The target is SdhE from Gammaproteobacteria, a small assembly factor that helps attach the FAD cofactor to succinate dehydrogenase. The site addressed here by a nanobody (VHH) spans helical surface and an adjoining loop, and mixes a tryptophan with aliphatic and charged side chains.

Target sequence: MVSDEEINRMRWAARRGMLELDLVLEPFVQSRFATLDEADRIRFKDLMLSEDQDLFAWFMRREQPQDRELALIVKKILDFTHTSPDDR

Starting nanobody: EVQLQASGGGFVQPGGSLRLSCAASGYTLSTYNTGWFRQAPGKEREFVSAIRSGDSTNTYYADSVKGRFTISRDNSKNTVYLQMNSLRAEDTATYYCAPFPTGVDPYDVDRIKYWGQGTQVTVSS

Predicted complex (target, then binder):
């Protein structure tokens, strides 16, 4: 089970210091990380190993990751980002 | 090649203080977060504290050390420090510093690939 402390630690760990990326990643961690299955939590942690320029290309310029596992979690983050705050 | 050297350990009485240093080469503190970890005999290596890369003062502490330990950085010396106050016997361990990239959960020690040499801290009553 994912605790509040783990969510807070993941918010700390995932912060990039780039406003565009943080505005995408922080709300996702806050709202969806605890509801991900184990495979997607691992994908998220693997995604965080990526360089900021790659993350920017995937989230802001909508380029596709070459890695299929990364593409799966990127899609979930983008789907969340396009979801109304009321429906999150 | 990435090299880290932890130093400053020693013997101290309970309630005492020590300051550990982690001098890094082969990478810059502006690029990687830096964490302190410790390992007591017969136990797994555990997270102690971390400081975010760059000029950030953003820090994170394990619950067991909050309020007693302070992590800090001197970018001009490429060195990270751990000020340990109010030391207890359970703080006895070998202390390590390690760089880790943004996004890595420091509790996932298997994702941390480069470890410095450790420095022994012994708190003896």
């Amino acid at each position: 089970m994912v605790s509040d402390e783990e969510i807070n630690r993941m918010r700390w760990a995932a912060r990039r210091g780039m406003l565009e990326l943080d505005l995408v990643l922080e709300p996702f961690v806050q709202s969806r990380f605890a509801t991900l299955d184990e495979a997607d939590r691992i994908r998220f942690k693997d995604l965080m190993l990526s360089e900021d320029q790659d993350l920017f290309a995937w989230f802001m310029r909508r380029e596709q990751p070459q890695d299929r596992e990364l593409a799966l979690i990127v899609k979930k983050i983008l789907d969340f980002t396009h979801t109304s705050p009321d429906d999150r | 090649e990435v090299q880290l050297q932890a130093s400053g350990g020693g013997f101290v009485q309970p309630g005492g203080s020590l300051r550990l240093s982690c001098a890094a080469s082969g990478y810059t503190l502006s690029t990687y977060n830096t964490g302190w970890f410790r390992q007591a005999p017969g136990k797994e290596r555990e997270f102690v504290s971390a400081i975010r890369s760059g000029d950030s003062t953003n820090t994170y502490y394990a619950d067991s050390v909050k309020g007693r330990f302070t992590i800090s950085r001197d970018n001009s010396k490429n060195t990270v420090y751990l000020q340990m106050n109010s030391l207890r016997a359970e703080d006895t361990a070998t202390y390590y510093c390690a760089p880790f990239p943004t996004g890595v959960d420091p509790y996932d020690v298997d994702r941390i690939k480069y470890w410095g040499q450790g420095t022994q801290v012994t708190v003896s009553s």

Residues are numbered sequentially along each chain, not by an antibody scheme. None of these binders has been made or assayed; structures and outcomes alike are computed. Every mutation is in the binder, and each mutant is built from, and compared with, the best design so far.

## Mutant 1: position 58

With p.Asn58Asp in CDR2, the nanobody is more likely to bind, by the model, and the mutation is kept. Like the asparagine, Asp58 lies against target Trp12 and hydrogen-bonds to it, but it adds a salt bridge to target Arg15. The gain probably comes from supplying a complementary charge with almost no change in shape.

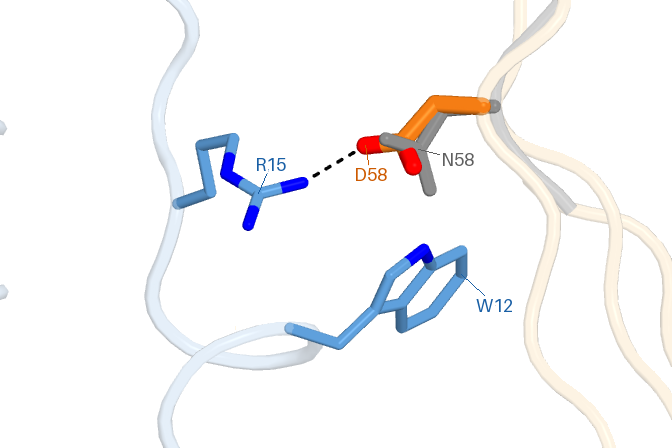
Close-up of p.Asn58Asp, with the old side chain in gray, the new one in orange, and target Trp12 and Arg15 in blue. Dashes in these pictures mark polar contacts in a single prediction; the discussion ignores those that don't recur across predictions.

## Mutant 2: position 51

The CDR2 mutation p.Ile51Met leaves the predicted chance of binding about the same and is not adopted. Both isoleucine and the more flexible methionine only graze target Trp12, which suggests that this side chain contributes little to the interface.

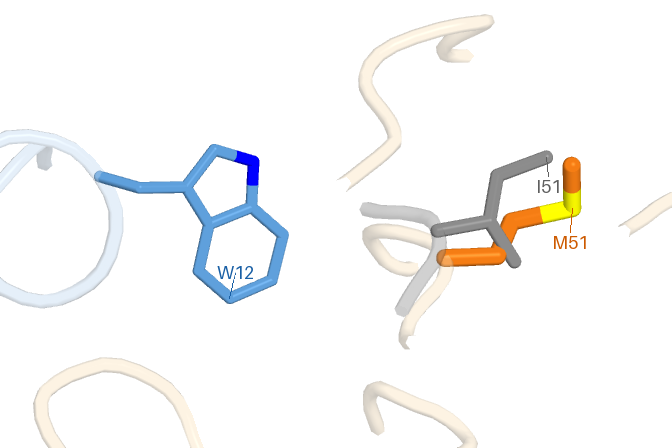
The p.Ile51Met mutation beside target Trp12.

## Mutant 3: positions 108 and 111

The model finds p.Asp108Arg + p.Arg111Glu, both in CDR3, less likely to bind, so the pair is dropped. Binder Asp108 forms a salt bridge with target Lys45, whereas arginine puts a like charge beside it. Binder Arg111 pairs with target Asp46, whereas glutamate merely brushes target Leu49. Two bridges disappear together, so neither reversal can be blamed alone.

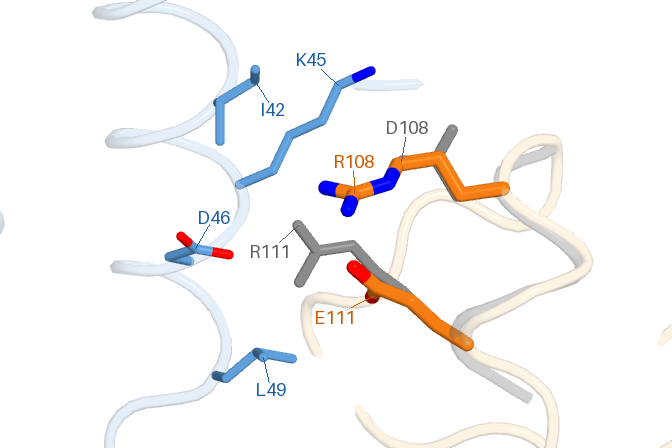
The p.Asp108Arg + p.Arg111Glu pair with target Ile42, Lys45, Asp46 and Leu49.

## Mutant 4: position 108

On its own, p.Asp108Thr makes predicted binding less likely and is discarded. The aspartate rests against target Lys45 and pairs with its charge, while the threonine cannot be placed reliably. Neutral threonine, like arginine before it, cannot form that salt bridge, so an acid appears useful here.

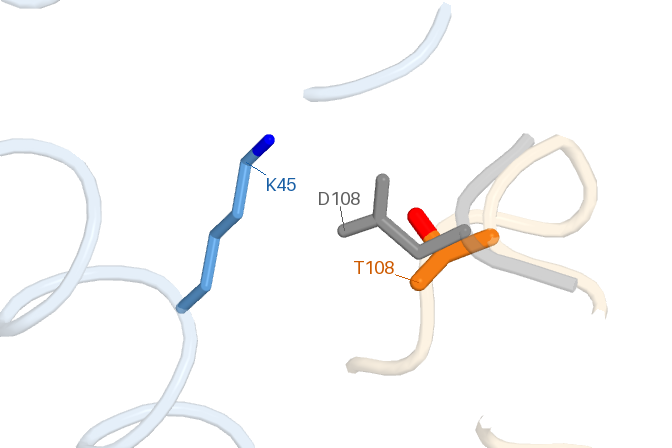
The p.Asp108Thr mutation near target Lys45.

## Mutant 5: position 51

A design carrying p.Ile51Val is about as likely to bind as before, by the model, and Ile51 stays. The smaller valine has the same marginal contact with target Trp12. Together with the methionine result, this suggests tolerance for modest hydrophobic swaps.

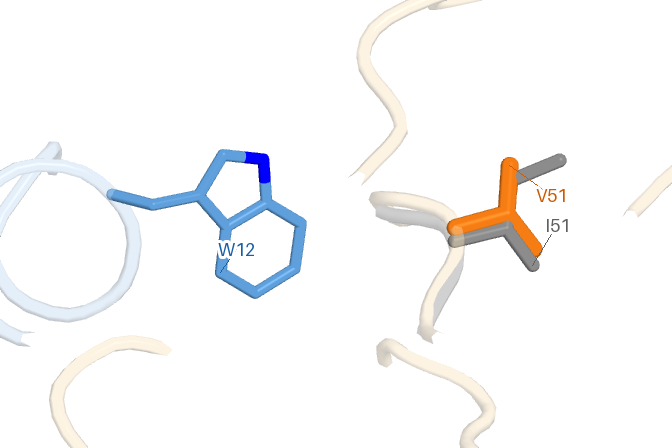
The p.Ile51Val mutation with target Trp12.

## Mutant 6: position 52

After p.Arg52Asp in CDR2, the model rates binding far less likely, and the mutation is rejected. Binder Arg52 lies on target Trp12 and hydrogen-bonds to the backbone of target Trp12 and Arg15, despite the latter's positive charge. The aspartate has no dependable modelled position. Reversing the charge might look attractive, but a short carboxylate cannot donate hydrogen bonds to backbone carbonyls, and that probably matters more.

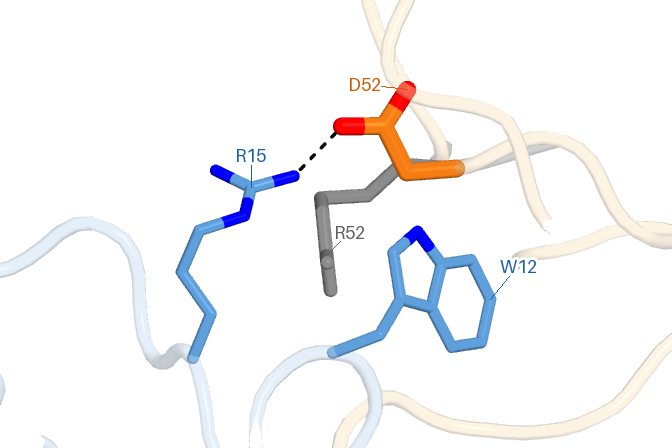
The p.Arg52Asp mutation alongside target Trp12 and Arg15.

## Mutant 7: positions 100 and 107

The CDR3 pair p.Phe100Arg + p.Tyr107Phe is predicted to be less likely to bind and is set aside. Beforehand, binder Phe100 touches target Trp12 and binder Tyr107 leans on target Arg9; afterward, the placement of both is uncertain. One mutation trades an aromatic ring for a charge and the other removes a hydroxyl, and their effects cannot be separated.

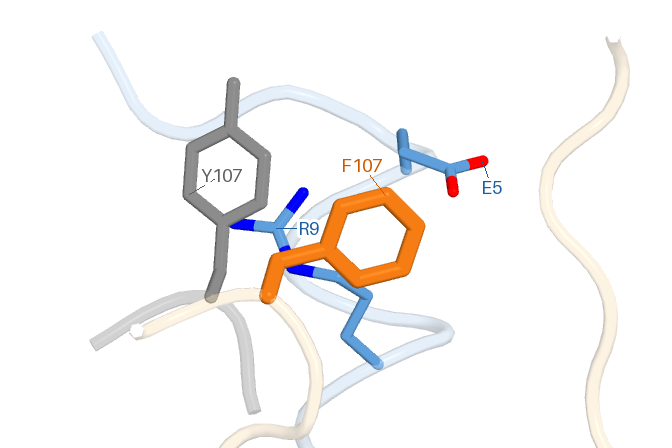
The p.Tyr107Phe mutation with target Glu5 and Arg9.

## Mutant 8: positions 52 and 104

Combining p.Arg52Lys + p.Val104Ile makes binding more likely in the model, and both are carried forward. Lys52 keeps the arginine's packing and backbone hydrogen bonds, adds a bond to the backbone of target Ala13, and no longer holds its charge close to target Arg15. In CDR3, Val104 only skims target Ala13 and Leu49, while the larger isoleucine settles against Leu49.

Nearby, binder Pro106 gains packing with target Trp12 as binder Asp58 loses it. Better backbone bonding and fuller hydrophobic contact are both plausible causes, and neither is isolated.

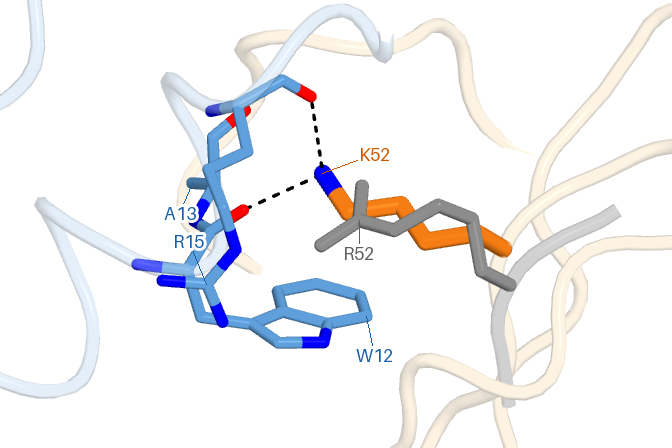
The p.Arg52Lys mutation among target Trp12, Ala13 and Arg15.

## Mutant 9: position 102

By the model, p.Thr102Arg in CDR3 leaves the nanobody less likely to bind, so threonine is retained. Packing against target Arg16 gives way to a salt bridge with target Asp52, and binder Pro101 reaches target Leu49. However, binder Lys52 loses its bond to target Ala13, and binder Pro106 loses contact with target Arg9. The new bridge may not repay these disturbances.

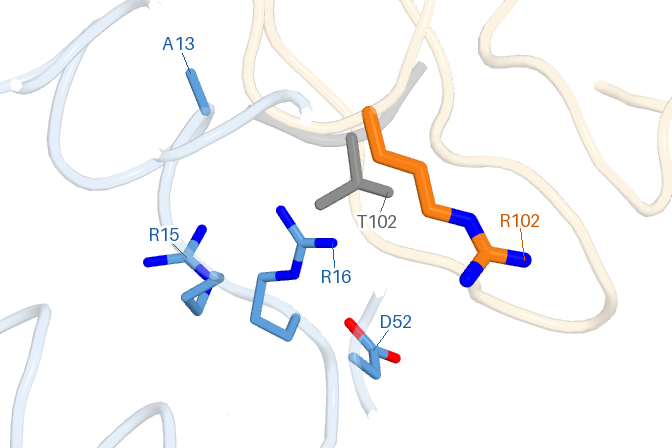
The p.Thr102Arg mutation with target Ala13, Arg15, Arg16 and Asp52.

## Mutant 10: position 33

The CDR1 mutant p.Asn33Val is computed to be more likely to bind and becomes the best design so far. Asparagine hardly meets target Trp12, whereas valine sits against it, plausibly giving the ring a better nonpolar neighbor. Binder Phe100 loses its own packing with that ring, and binder Thr102 exchanges contact with target Arg16 for a hydrogen bond to the backbone of target Arg15.

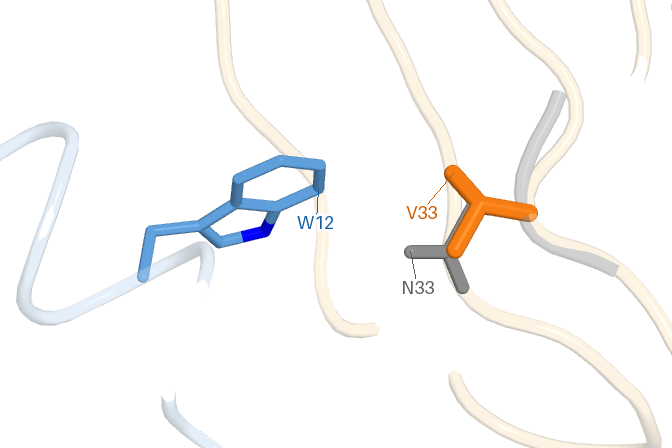
The p.Asn33Val mutation next to target Trp12.

## Mutant 11: positions 59 and 105

Predicted binding is far less likely with p.Thr59Ser + p.Asp105Asn, and neither is kept. In CDR2, Thr59 hydrogen-bonds through its backbone to target Trp12. In CDR3, Asp105 lies against target Arg9 and Met10 and forms salt bridges with target Arg9 and Lys45. Neither replacement is positioned with confidence. Serine could preserve a backbone bond, which makes the lost charge the likelier cause, though this pair cannot establish it.

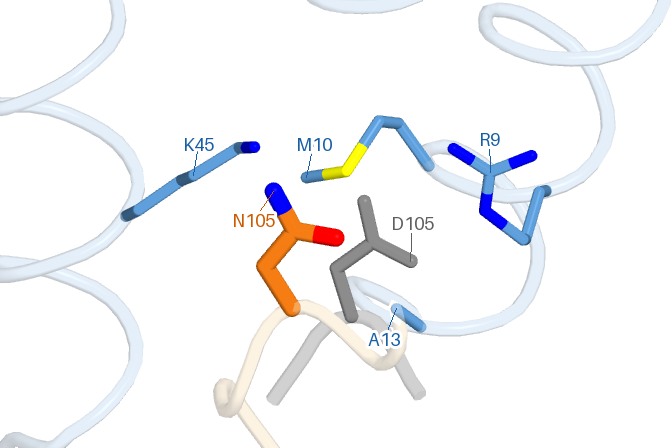
The p.Asp105Asn mutation, laid onto the earlier design's pose, with target Arg9, Met10, Ala13 and Lys45.

## Mutant 12: position 111

The model judges p.Arg111Leu more likely to bind, and it joins the best design so far. The arginine's salt bridge with target Asp46 disappears, and leucine finds no consistent partner on the target. The contacts do not explain this gain.

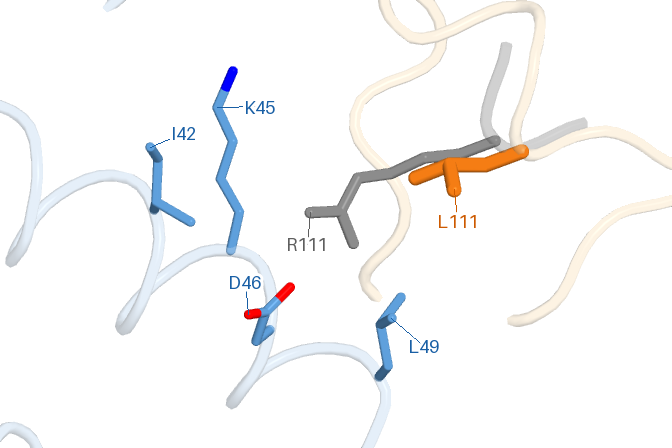
The p.Arg111Leu mutation with target Ile42, Lys45, Asp46 and Leu49.

## Mutant 13: position 58

With p.Asp58Val, binding becomes far less likely by the model, so aspartate remains. Asp58 hydrogen-bonds to target Trp12 and pairs with target Arg15, while valine's position is unresolved. A nonpolar side chain can supply neither interaction, which probably accounts for the drop.

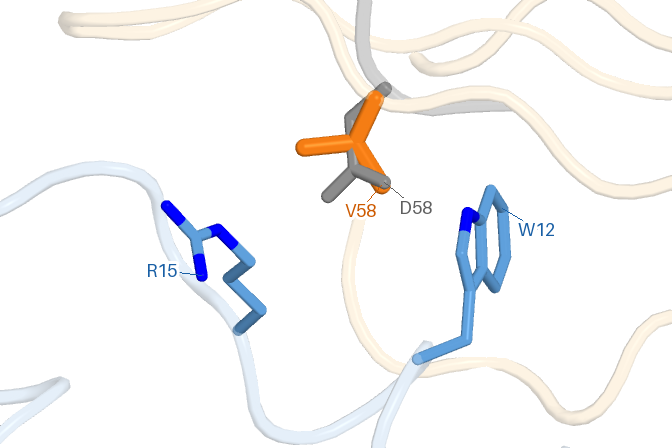
The p.Asp58Val mutation beside target Trp12 and Arg15.

## Mutant 14: position 107

Introducing p.Tyr107Asp makes little difference to the predicted likelihood of binding, and tyrosine stays. Both residues lie against target Arg9, but tyrosine's hydrogen bond to target Glu5 is replaced by a salt bridge with Arg9. Binder Asp63 also comes up against the like-charged Glu5. These gains and costs may roughly cancel.

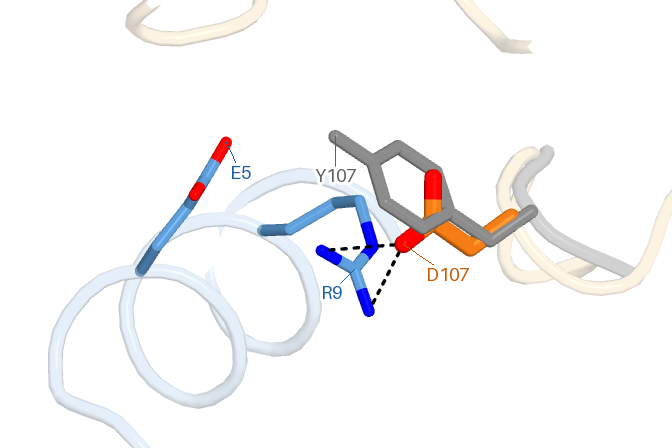
The p.Tyr107Asp mutation near target Glu5 and Arg9.

## Mutant 15: position 105

Taken alone, p.Asp105Asn is far less likely to bind in the model and is rejected. Aspartate bridges to target Arg9 and Lys45, while asparagine cannot be placed with any certainty. Their shapes are nearly the same, so charge is the probable difference. A large loss like that of mutant 11 thus needs no change at binder position 59.

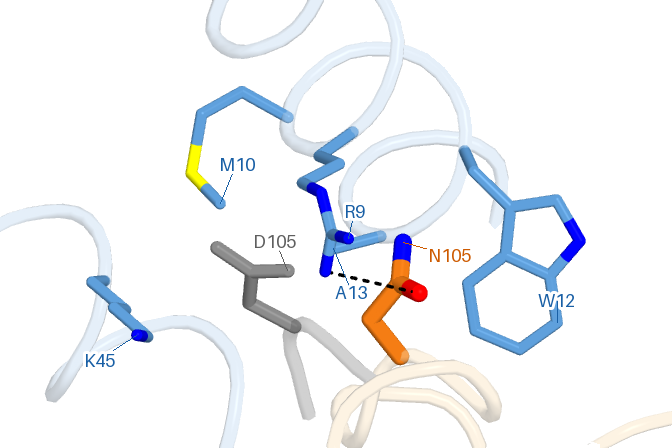
The p.Asp105Asn mutation with target Arg9, Met10, Trp12, Ala13 and Lys45.

## Mutant 16: position 105

For p.Asp105Trp, the prediction is that binding is far less likely, and the mutant is discarded. No reliable arrangement emerges to replace the aspartate's contacts with target Arg9, Met10 and Lys45. Tryptophan's bulk may be a problem, but the asparagine result suggests that losing the charge is enough.

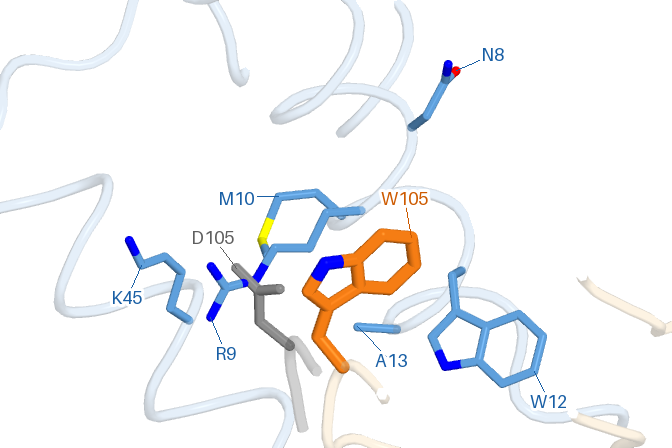
The p.Asp105Trp mutation among target Asn8, Arg9, Met10, Trp12, Ala13 and Lys45.

## Mutant 17: position 50

In CDR2, p.Ala50Leu makes the design far less likely to bind, by the model, and is not kept. Alanine's methyl group already meets target Trp12, and leucine has no trustworthy placement. The larger side chain probably intrudes on space the tryptophan needs.

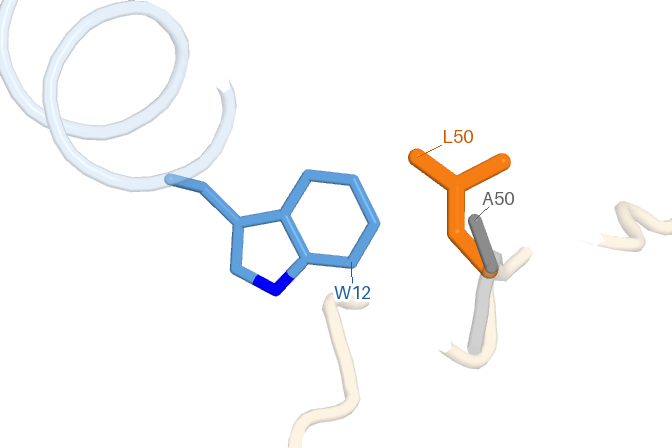
The p.Ala50Leu mutation beside target Trp12.

## Mutant 18: position 58

The model puts p.Asp58Gln as far less likely to bind, leaving the best design so far unchanged. Glutamine only grazes target Trp12 and Arg15, without aspartate's hydrogen bond or salt bridge, and binder Lys52 loses its bond to target Ala13. With asparagine, valine and glutamine all behind aspartate, this position seems to favor a short side chain with a negative charge.

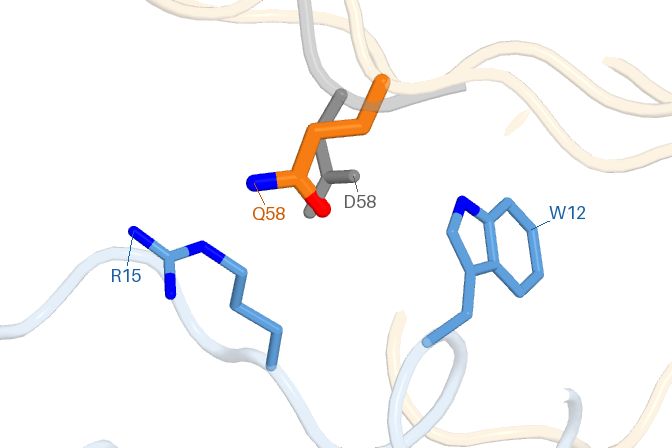
The p.Asp58Gln mutation with target Trp12 and Arg15.

## The final design

The overall best is mutant 12, which carries p.Asn33Val + p.Arg52Lys + p.Asn58Asp + p.Val104Ile + p.Arg111Leu. By the model, it is far more likely to bind than the starting nanobody, and its interface is predicted with confidence.

Final sequence: EVQLQASGGGFVQPGGSLRLSCAASGYTLSTYVTGWFRQAPGKEREFVSAIKSGDSTDTYYADSVKGRFTISRDNSKNTVYLQMNSLRAEDTATYYCAPFPTGIDPYDVDLIKYWGQGTQVTVSS

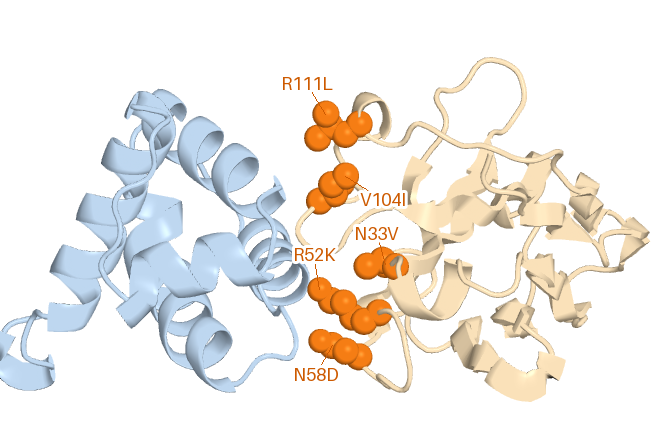
The whole final complex, with the target in pale blue, the binder in pale orange, and the side chains that differ from the start as orange spheres.

## What this target wants from a binder

The predictions favor a close fit around target Trp12, supplied by binder Val33, Ala50, Lys52, Tyr60 and Pro106. Valine is preferred to asparagine at binder position 33, while position 50 appears to need a small side chain. At binder position 52, they favor a long hydrogen-bond donor that reaches the target backbone. Binder Gly103 adds a backbone bond to target Ala13, and binder Ile104 covers target Leu49, although its benefit is seen only together with Lys52.

They also favor acids facing the target's basic residues: binder Asp58 for target Arg15, binder Asp105 for target Arg9 and Lys45, and binder Asp108 for target Lys45. Binder Tyr60 and Tyr107 both engage target Glu5 and Arg9, with aspartate tolerated at 107. Binder position 51 accepts methionine or valine, and 111 does better with leucine than with a salt-bridging arginine.

The changes to avoid most, by these predictions, are removing the acid at binder position 58 or 105, putting one at 52, and enlarging 50. Replacing binder Asp108 or placing arginine at binder position 102 carries a smaller but clear predicted cost.